Designing a Minibinder for a DUF7768 Domain-Containing Protein

The surface to be covered lies across the helices of a DUF7768 domain-containing protein, where aromatic and aliphatic side chains sit among glutamines, threonines, arginines and lysines. Our binder is a helical protein of 63 residues. All structures and outcomes here come from computational prediction, and none is measured.

Target sequence: MSEATLAIAKLRTNKPNPNYRPLIFVVAPFTEVVKKDPVIVHKVQSYCRFVYQHGGIPICPQLYLPQFINLHHSQEFQVATFINIVLLTKCAEAWSFGKPTHDMCYFIRFAKRKNKNIRYFNNEMEAN

Starting binder: MSKAREKLEAYRKRAEEQGNKNGLAFADFFDILVDDQEALSGEEAERLDRILQEEIDMAAKNF

In silico complex, binder last:
């Protein structure tokens, strides 16, 4: 069994609802550059699909927040950061994809501080 | 103790007193940023201190 399949199975332990899907925070590059680089956006979308295919609920606010939050405005950027922090705290685990960028490292360190399990995959979604 | 650290501690205490779990999560995240700032010295440390103070002040307005 793959690392992803085993991780989801562990999170489903003692969950009687067959439709249960754990919330999985997707850690990927989330900067202004990501939303302007369609190759990177498509790749992050594929990470979310990977979570979905393995039975999780992908939580990746950076894919949708820019549709209504102006990330160039400092107060709105802070609220976006706050939303990410709150949603990560509510997730069962965090899954990190690709080589961690500077921004990703802060979310990884935060997840560790919150005692969240972190799973590492390369950018081909293979377990490290 | 940097000025950002002082403001962050006041923010955290207020969040604890109000049972504000989202505020506590924010404070936990900003602890990491302030720790990194306190490991710096000179002009870079002072510039980052001012930036973090502004961020914490903005967060405090949302209580």
């Amino acid at each position: 069994m793959s690392e992803a399949t085993l991780a989801i199975a562990k999170l489903r332990t003692n969950k009687p609802n067959p439709n249960y899907r754990p919330l999985i925070f997707v850690v990927a590059p989330f900067t202004e550059v990501v939303k302007k680089d369609p190759v990177i956006v498509h790749k992050v979308q594929s990470y979310c699909r990977f979570v979905y295919q393995h039975g999780g609920i992908p939580i990746c606010p950076q894919l949708y927040l820019p549709q209504f939050i102006n990330l160039h405005h400092s107060q709105e950027f802070q609220v976006a950061t706050f939303i990410n922090i709150v949603l990560l705290t509510k997730c069962a685990e965090a899954w990190s994809f690709g080589k961690p960028t500077h921004d990703m490292c802060y979310f990884i360190r935060f997840a560790k501080r919150k005692n969240k399990n972190i799973r590492y995959f390369n950018n081909e979604m293979e377990a490290n | 103790m940097s000025k950002a650290r002082e403001k962050l501690e006041a923010y955290r205490k207020r969040a604890e007193e109000q049972g504000n779990k989202n505020g506590l999560a924010f404070a936990d995240f900003f602890d990491i940023l302030v720790d990194d700032q306190e490991a710096l010295s000179g002009e870079e440390a002072e510039r980052l201190d001012r930036i973090l103070q502004e961020e914490i002040d903005m967060a405090a307005k949302n209580f």

The binder meets the target mainly through its second helix, with help from its third. Binder positions run up to 63, and every residue with a higher number belongs to the target. Each mutant is made from the working design, the best so far, and replaces it only by coming out ahead.

What happens with R12M/N22Q, in the first and second helices? The pair is predicted to impair binding severely. Methionine removes a positive charge close to the target's Arg113, while glutamine lengthens a side chain that rests against Phe82 and Val86. The mutant cannot be placed reliably on the target, so the cause stays open.

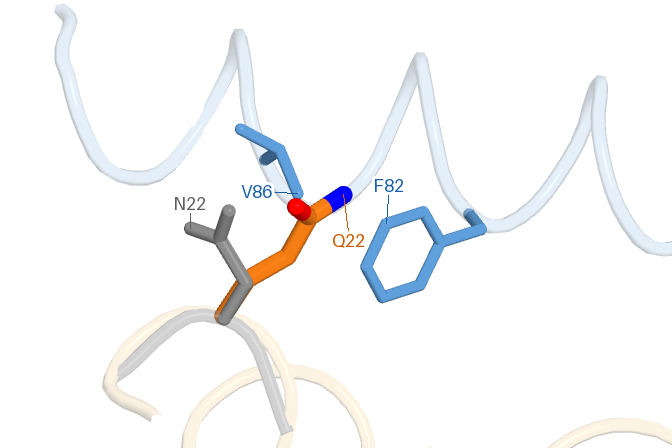
N22Q near target Phe82 and Val86, overlaid on the earlier pose, with the old side chain gray, the new one orange and target residues blue. In every panel, a dashed line is a polar contact in that particular model; the text follows the consensus of the predictions, so the two can differ.

What if D31E/D35E lengthens two acids on the second helix? This is predicted to boost binding greatly, and it becomes the working design. Glu35 forms a salt bridge with the target's Arg113, where Asp35 has no steady contact, while positions 28 and 31 give up their bridges to that arginine. Binder Phe26 also gains Thr81 and Ile85. The longer reach at 35 may let the helix settle differently, though neither mutation is tested alone.

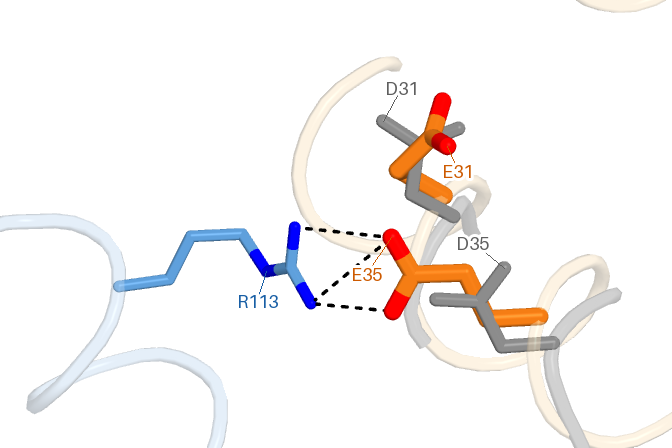
D31E and D35E beside target Arg113.

How does N22L/A25M, with more hydrophobic bulk on that helix, fare? It comes out behind in the prediction. Met25 packs against the target's Ile85, Val86 and Thr89, a patch that alanine hardly reaches. But Leu22 loses Phe82 and only grazes Val86, and binder Phe26 leaves Gln78, Thr81 and Ile85. The new packing seems to come at the expense of the old.

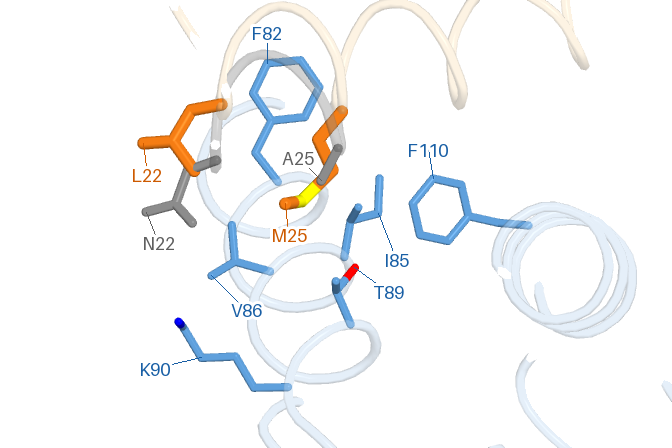
A25M and N22L with target Phe82, Ile85, Val86 and Thr89.

Does a different pairing, N22L/M58L, change the answer? The predicted loss is now large. Leu22 keeps the target's Phe82 and Val86 this time, and Leu58, on the third helix, keeps Gln75 and Gln78 but drops Ser74. Binder Phe26 again loses Thr81 and Ile85, while Phe63 gains packing. These modest shifts do not explain so large a loss.

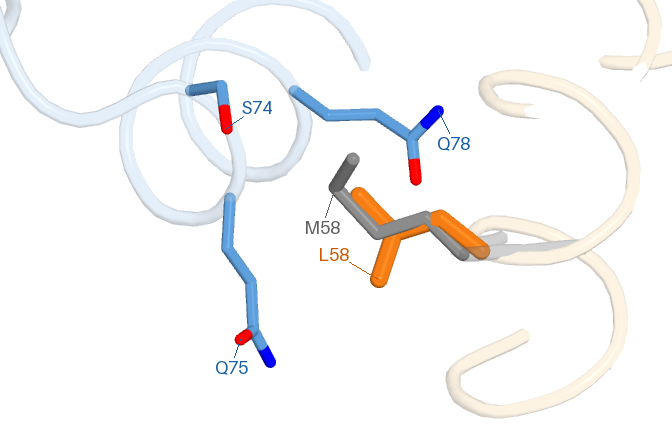
M58L beside target Ser74, Gln75 and Gln78.

What should we expect from D28Y/E55D? It is expected to hurt badly, and no dependable bound arrangement emerges. In the working design, Asp28 forms a salt bridge with the target's Lys114, and Glu55 on the third helix hydrogen-bonds to Gln78. Tyrosine lacks the charge and aspartate has less reach, so either could be responsible.

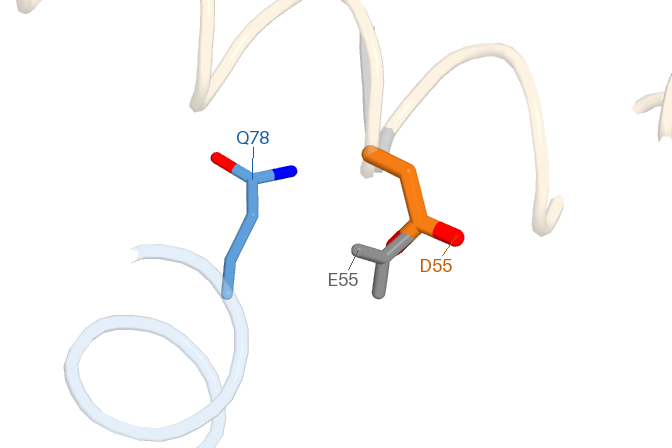
E55D near target Gln78, overlaid on the earlier pose.

And F29H/D36A, both on the second helix? Binding is predicted to diminish sharply, with the binder's placement left uncertain. Phe29 normally lies against the target's Thr81, Ile85 and Phe110, a largely nonpolar patch that probably suits histidine less well. Asp36 hydrogen-bonds to Tyr106 and pairs with Arg109, and an alanine side chain can do neither.

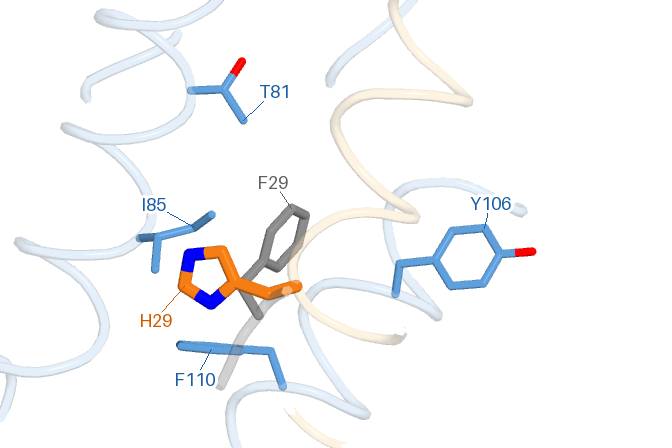
F29H among target Thr81, Ile85, Tyr106 and Phe110.

Where does N22I/M58S land? It comes out far behind in the prediction. Ile22 holds the target's Val86 but loses Phe82. Ser58 trades methionine's packing along Ser74, Gln75 and Gln78 for a hydrogen bond to Gln78, while binder Glu55 and Ala59 each give up hydrogen bonding there. A small polar group may be poor compensation for the surface left uncovered.

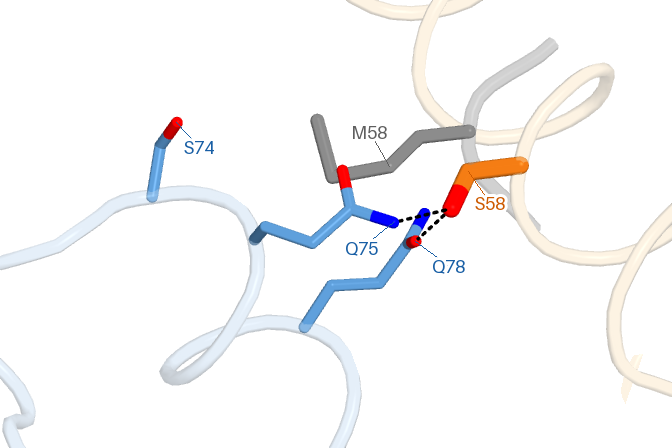
M58S beside target Ser74, Gln75 and Gln78.

What comes of A25H/L33K/M58F? It is predicted to improve binding, and all three mutations enter the working design. His25 packs against the target's Thr89 and Lys114 and hydrogen-bonds to the lysine, well beyond alanine's light touch. Lys33 leans on Tyr106 as leucine does. Phe58 keeps Gln75 and Gln78 and exchanges Ser74 for Val79, which binder Phe63 now also meets. The new rings plausibly widen the covered surface, but the credit cannot be divided.

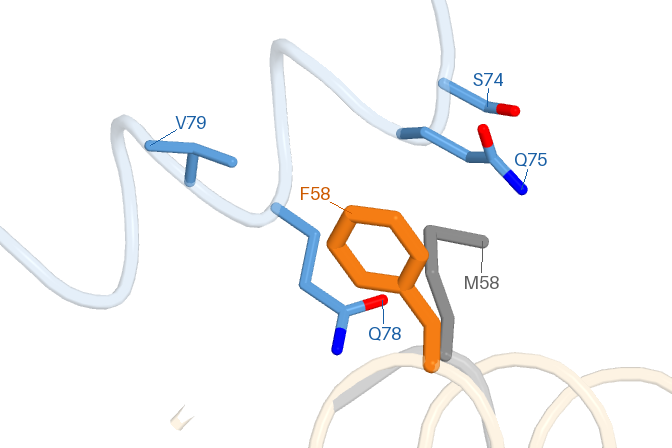
M58F with target Ser74, Gln75, Gln78 and Val79.

How do two glutamines, H25Q/D36Q, compare? They bring a large predicted loss. Gln25 still meets the target's Thr89 and hydrogen-bonds to Lys114, but neither it nor binder Asp28 packs against that lysine any longer. Gln36 keeps the hydrogen bond to Tyr106 and loses the salt bridge to Arg109. Since the hydrogen bonds survive, the missing charge or packing is the likelier cause.

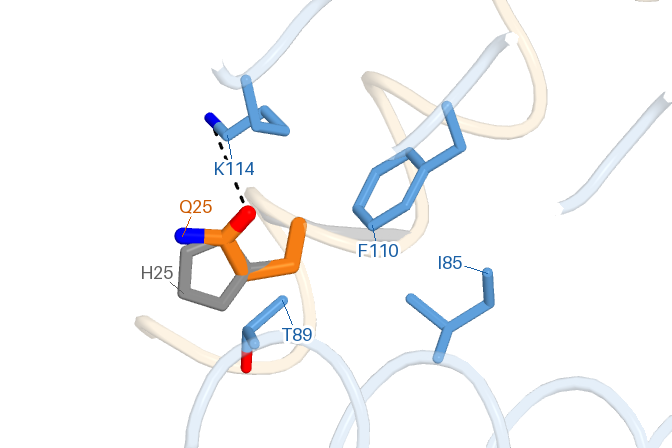
H25Q with target Ile85, Thr89, Phe110 and Lys114.

What does H25F/F29P/E35M do? It is predicted to impair binding heavily, leaving no trustworthy model of the complex. Gone are the side chains that hydrogen-bond to the target's Lys114, cover Ile85 and Phe110, and bridge from position 35 to Arg113. Proline also lacks the backbone amide hydrogen that a helix relies on, so it may distort the main binding helix.

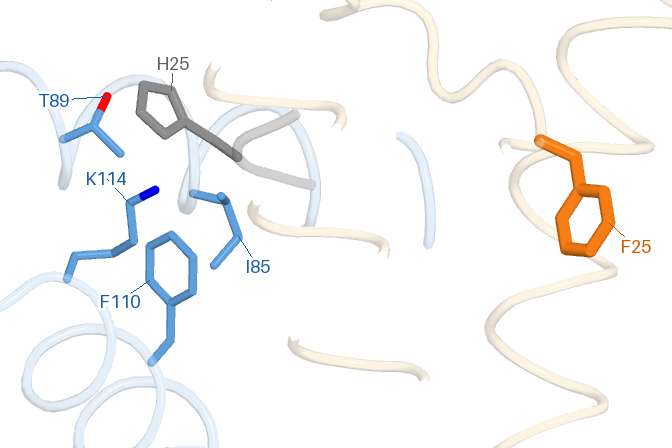
H25F near target Thr89 and Lys114, overlaid on the earlier pose.

What if F26S/E35D shortens two side chains? Predicted binding is essentially unchanged, so the working design stays. Ser26 keeps only the target's Phe82, giving up Gln78, Thr81 and Ile85. Asp35 no longer reaches Arg113, but binder Asp28 picks up a salt bridge to it, which may compensate. The broad contact of Phe26 appears less important than it looks.

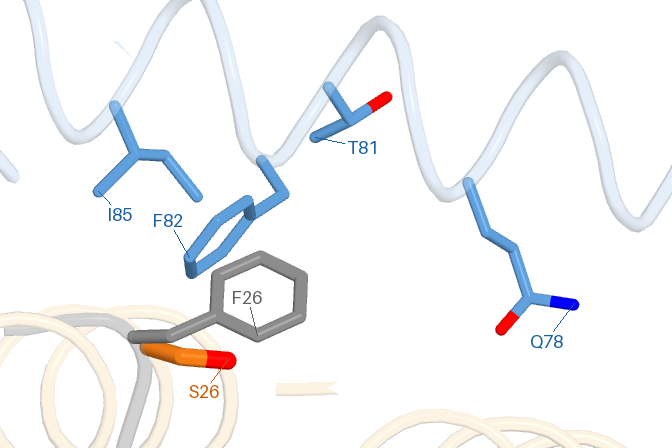
F26S with target Gln78, Thr81, Phe82 and Ile85.

How about F26V/I32E? This mutant falls far behind in the prediction. Val26 keeps only the target's Phe82, as serine does. Glu32 gains salt bridges to Arg109 and Arg113 but loses isoleucine's contact with Phe110. Because a small residue at 26 is tolerated in the previous mutant, suspicion falls on position 32, where ion pairs may not repay the loss of nonpolar packing.

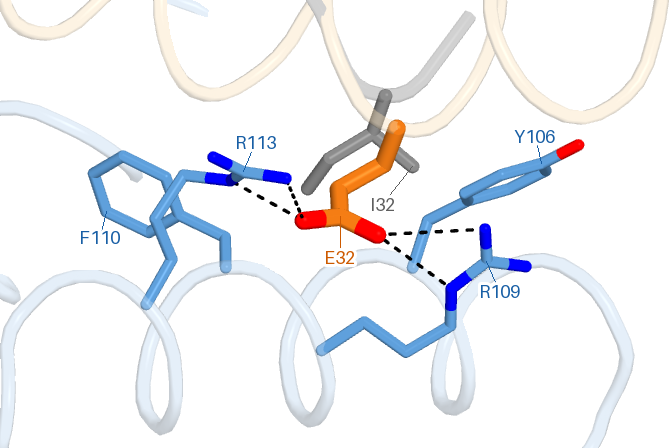
I32E among target Tyr106, Arg109, Phe110 and Arg113.

What follows from F30L/E31D, which returns position 31 to aspartate? It gives a predicted gain and becomes the working design. Glu31 only brushes the target's Arg113, whereas Asp31 forms a salt bridge alongside that of Glu35, and binder Ile32 now packs against the arginine too. Leu30 has no lasting contact, where Phe30 skims Gln78. The added bridge is an appealing explanation, although leucine could help indirectly.

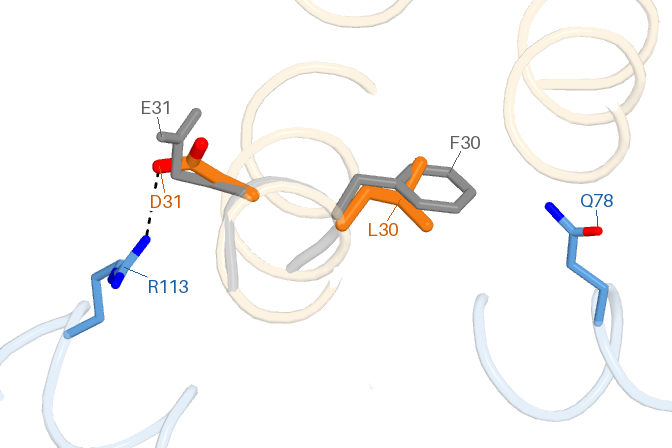
E31D and F30L with target Gln78 and Arg113.

Which way does N22D/I51L/F58E go? It is expected to hurt. Asp22 retains the target's Phe82 and Val86, and position 51 stays out of the interface. Glu58 keeps Gln75 and Gln78 but loses Val79, and Phe63, at the binder's tail, comes away from Gln78, Val79 and Phe82. A charge at 58 may unsettle this nonpolar cluster.

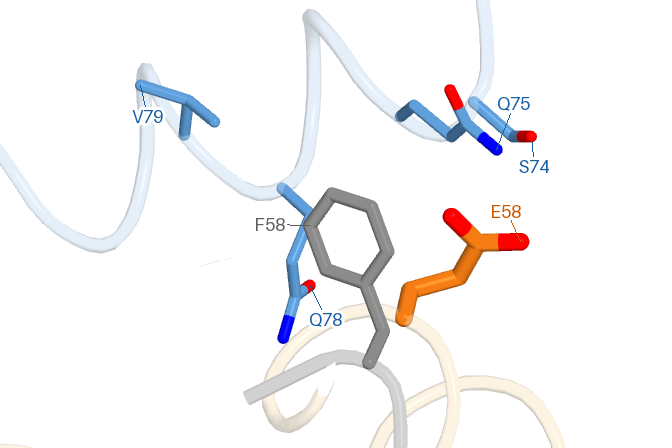
F58E with target Ser74, Gln75, Gln78 and Val79.

What happens when H25T/F58L replaces two rings? Binding is predicted to diminish steeply, and the new contacts are too uncertain to read. Threonine may be too short to span the target's Thr89 and Lys114 as histidine does, and leucine offers less surface to Gln75, Gln78 and Val79.

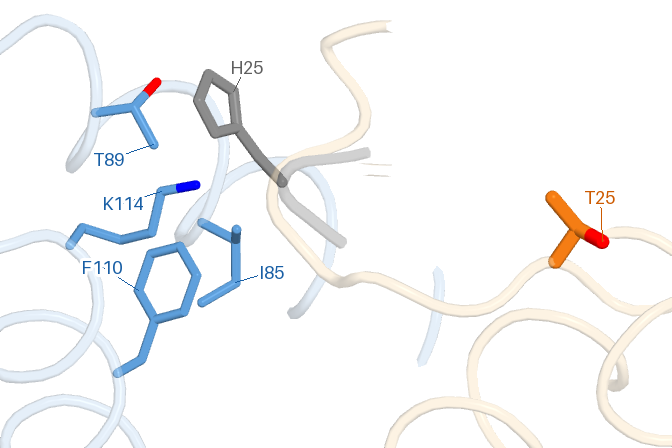
H25T near target Thr89 and Lys114, overlaid on the earlier pose.

And D31T/D36L, on the second helix? The predicted loss is large. Thr31 scarcely meets the target's Arg113, so that salt bridge disappears. Leu36 rests on Tyr106 but has neither aspartate's hydrogen bond to it nor its bridge to Arg109. This suggests that the arginine-rich edge of the site favors acidic partners.

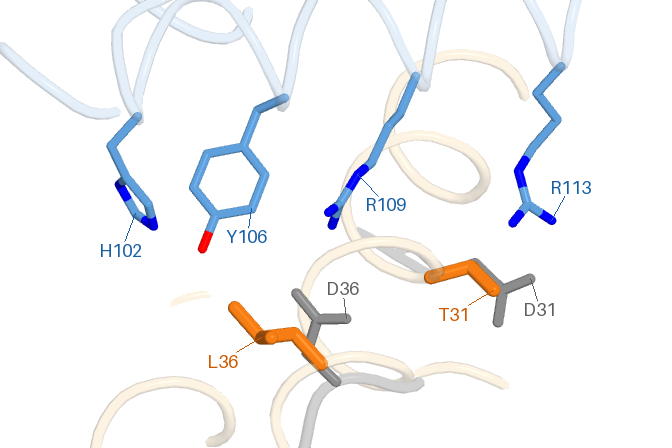
D36L and D31T with target His102, Tyr106, Arg109 and Arg113.

How does F26Y/I32K turn out? It is predicted to impair binding greatly. Tyr26 hydrogen-bonds to the target's Gln78 and keeps Phe82, but leaves Thr81 and Ile85. Lys32 loses Phe110 and puts positive charge near Arg113, whose bridge to binder Glu35 breaks. Both charges tried at 32 lose Phe110, which points to a preference for a nonpolar side chain.

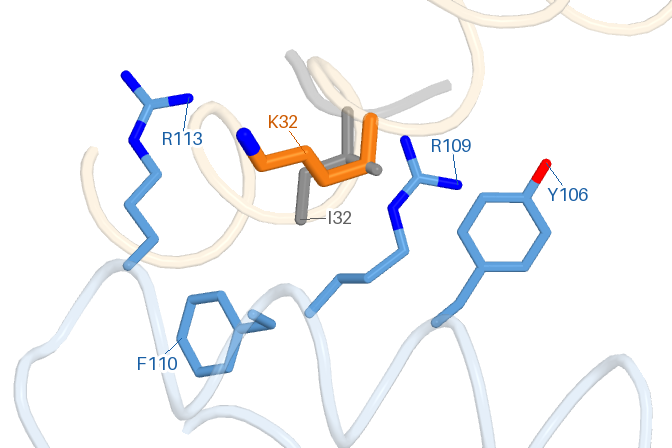
I32K among target Tyr106, Arg109, Phe110 and Arg113.

What about the same tyrosine in F26Y/D36F? The mutant comes out behind in the prediction. Tyr26 behaves as before, while Phe36 only grazes the target's Tyr106 and forfeits both the hydrogen bond and the Arg109 salt bridge. Bulk seems a poor substitute for aspartate, though the tyrosine may share the cost.

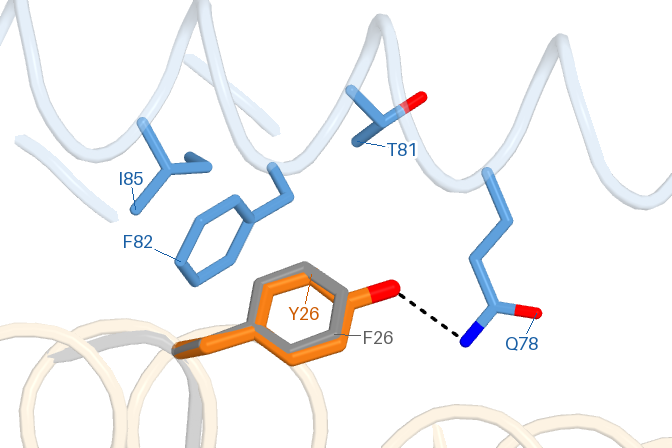
F26Y with target Gln78, Thr81, Phe82 and Ile85.

What do the branched side chains of F26V/F58I bring? Predicted binding stays about level, and the working design stands. Val26 keeps only the target's Phe82, and Ile58 holds Gln75 and Gln78 without Val79. Binder Phe29, Leu30 and Ala59 all gain contact with Phe82, so neighbors may be making up for the missing rings.

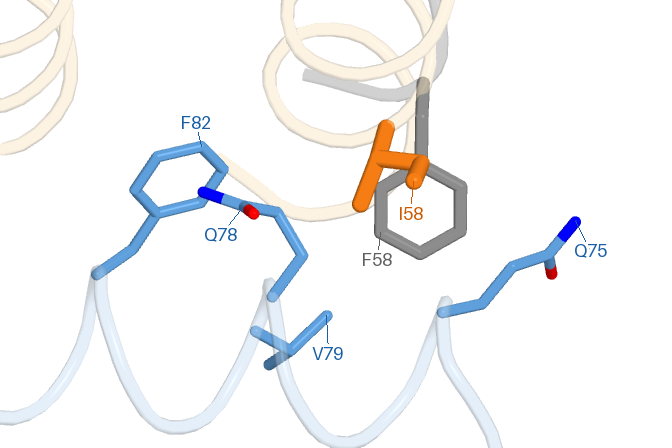
F58I with target Gln75, Gln78, Val79 and Phe82.

The best design overall carries A25H/F30L/L33K/D35E/M58F, with position 31 back at its original aspartate. It comes out far ahead of the starting binder in the prediction, and its interface is modelled with confidence.

Final binder: MSKAREKLEAYRKRAEEQGNKNGLHFADFLDIKVEDQEALSGEEAERLDRILQEEIDFAAKNF

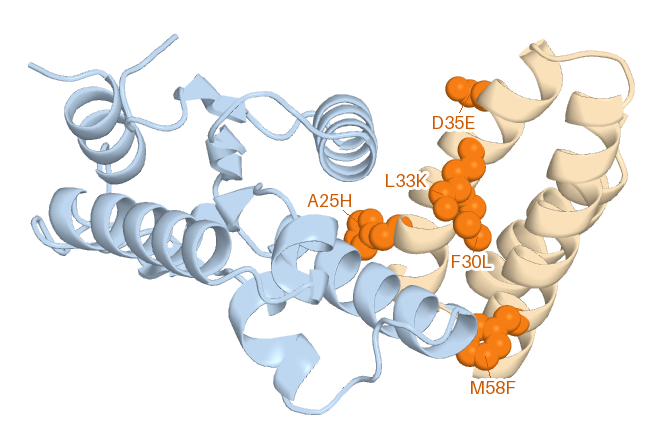
The final complex, with the target pale blue, the binder pale orange and side chains that differ from the start as orange spheres.

So what does this target want from a binder? Since the mutations always come in groups, each preference is an inference. The predictions favor a helix with a nonpolar center, Phe29 and Ile32, covering the target's Ile85, Tyr106 and Phe110. Around it they favor acids that reach the target's basic residues: Asp28 for Lys114, Asp31 and Glu35 for Arg113, and Asp36 for Arg109, with a hydrogen bond to Tyr106.

They also favor keeping the binder's Asn22 against Phe82 and Val86, a histidine at 25 that both packs and hydrogen-bonds at Lys114, and a sizable nonpolar residue at 58, with Phe63 nearby, over Gln75, Gln78 and Val79. Position 26 is more forgiving, accepting serine or valine in some combinations. The changes to avoid, by these predictions, are a charge at 32, histidine or proline at 29, serine or glutamate at 58, and loss of the acid at 36.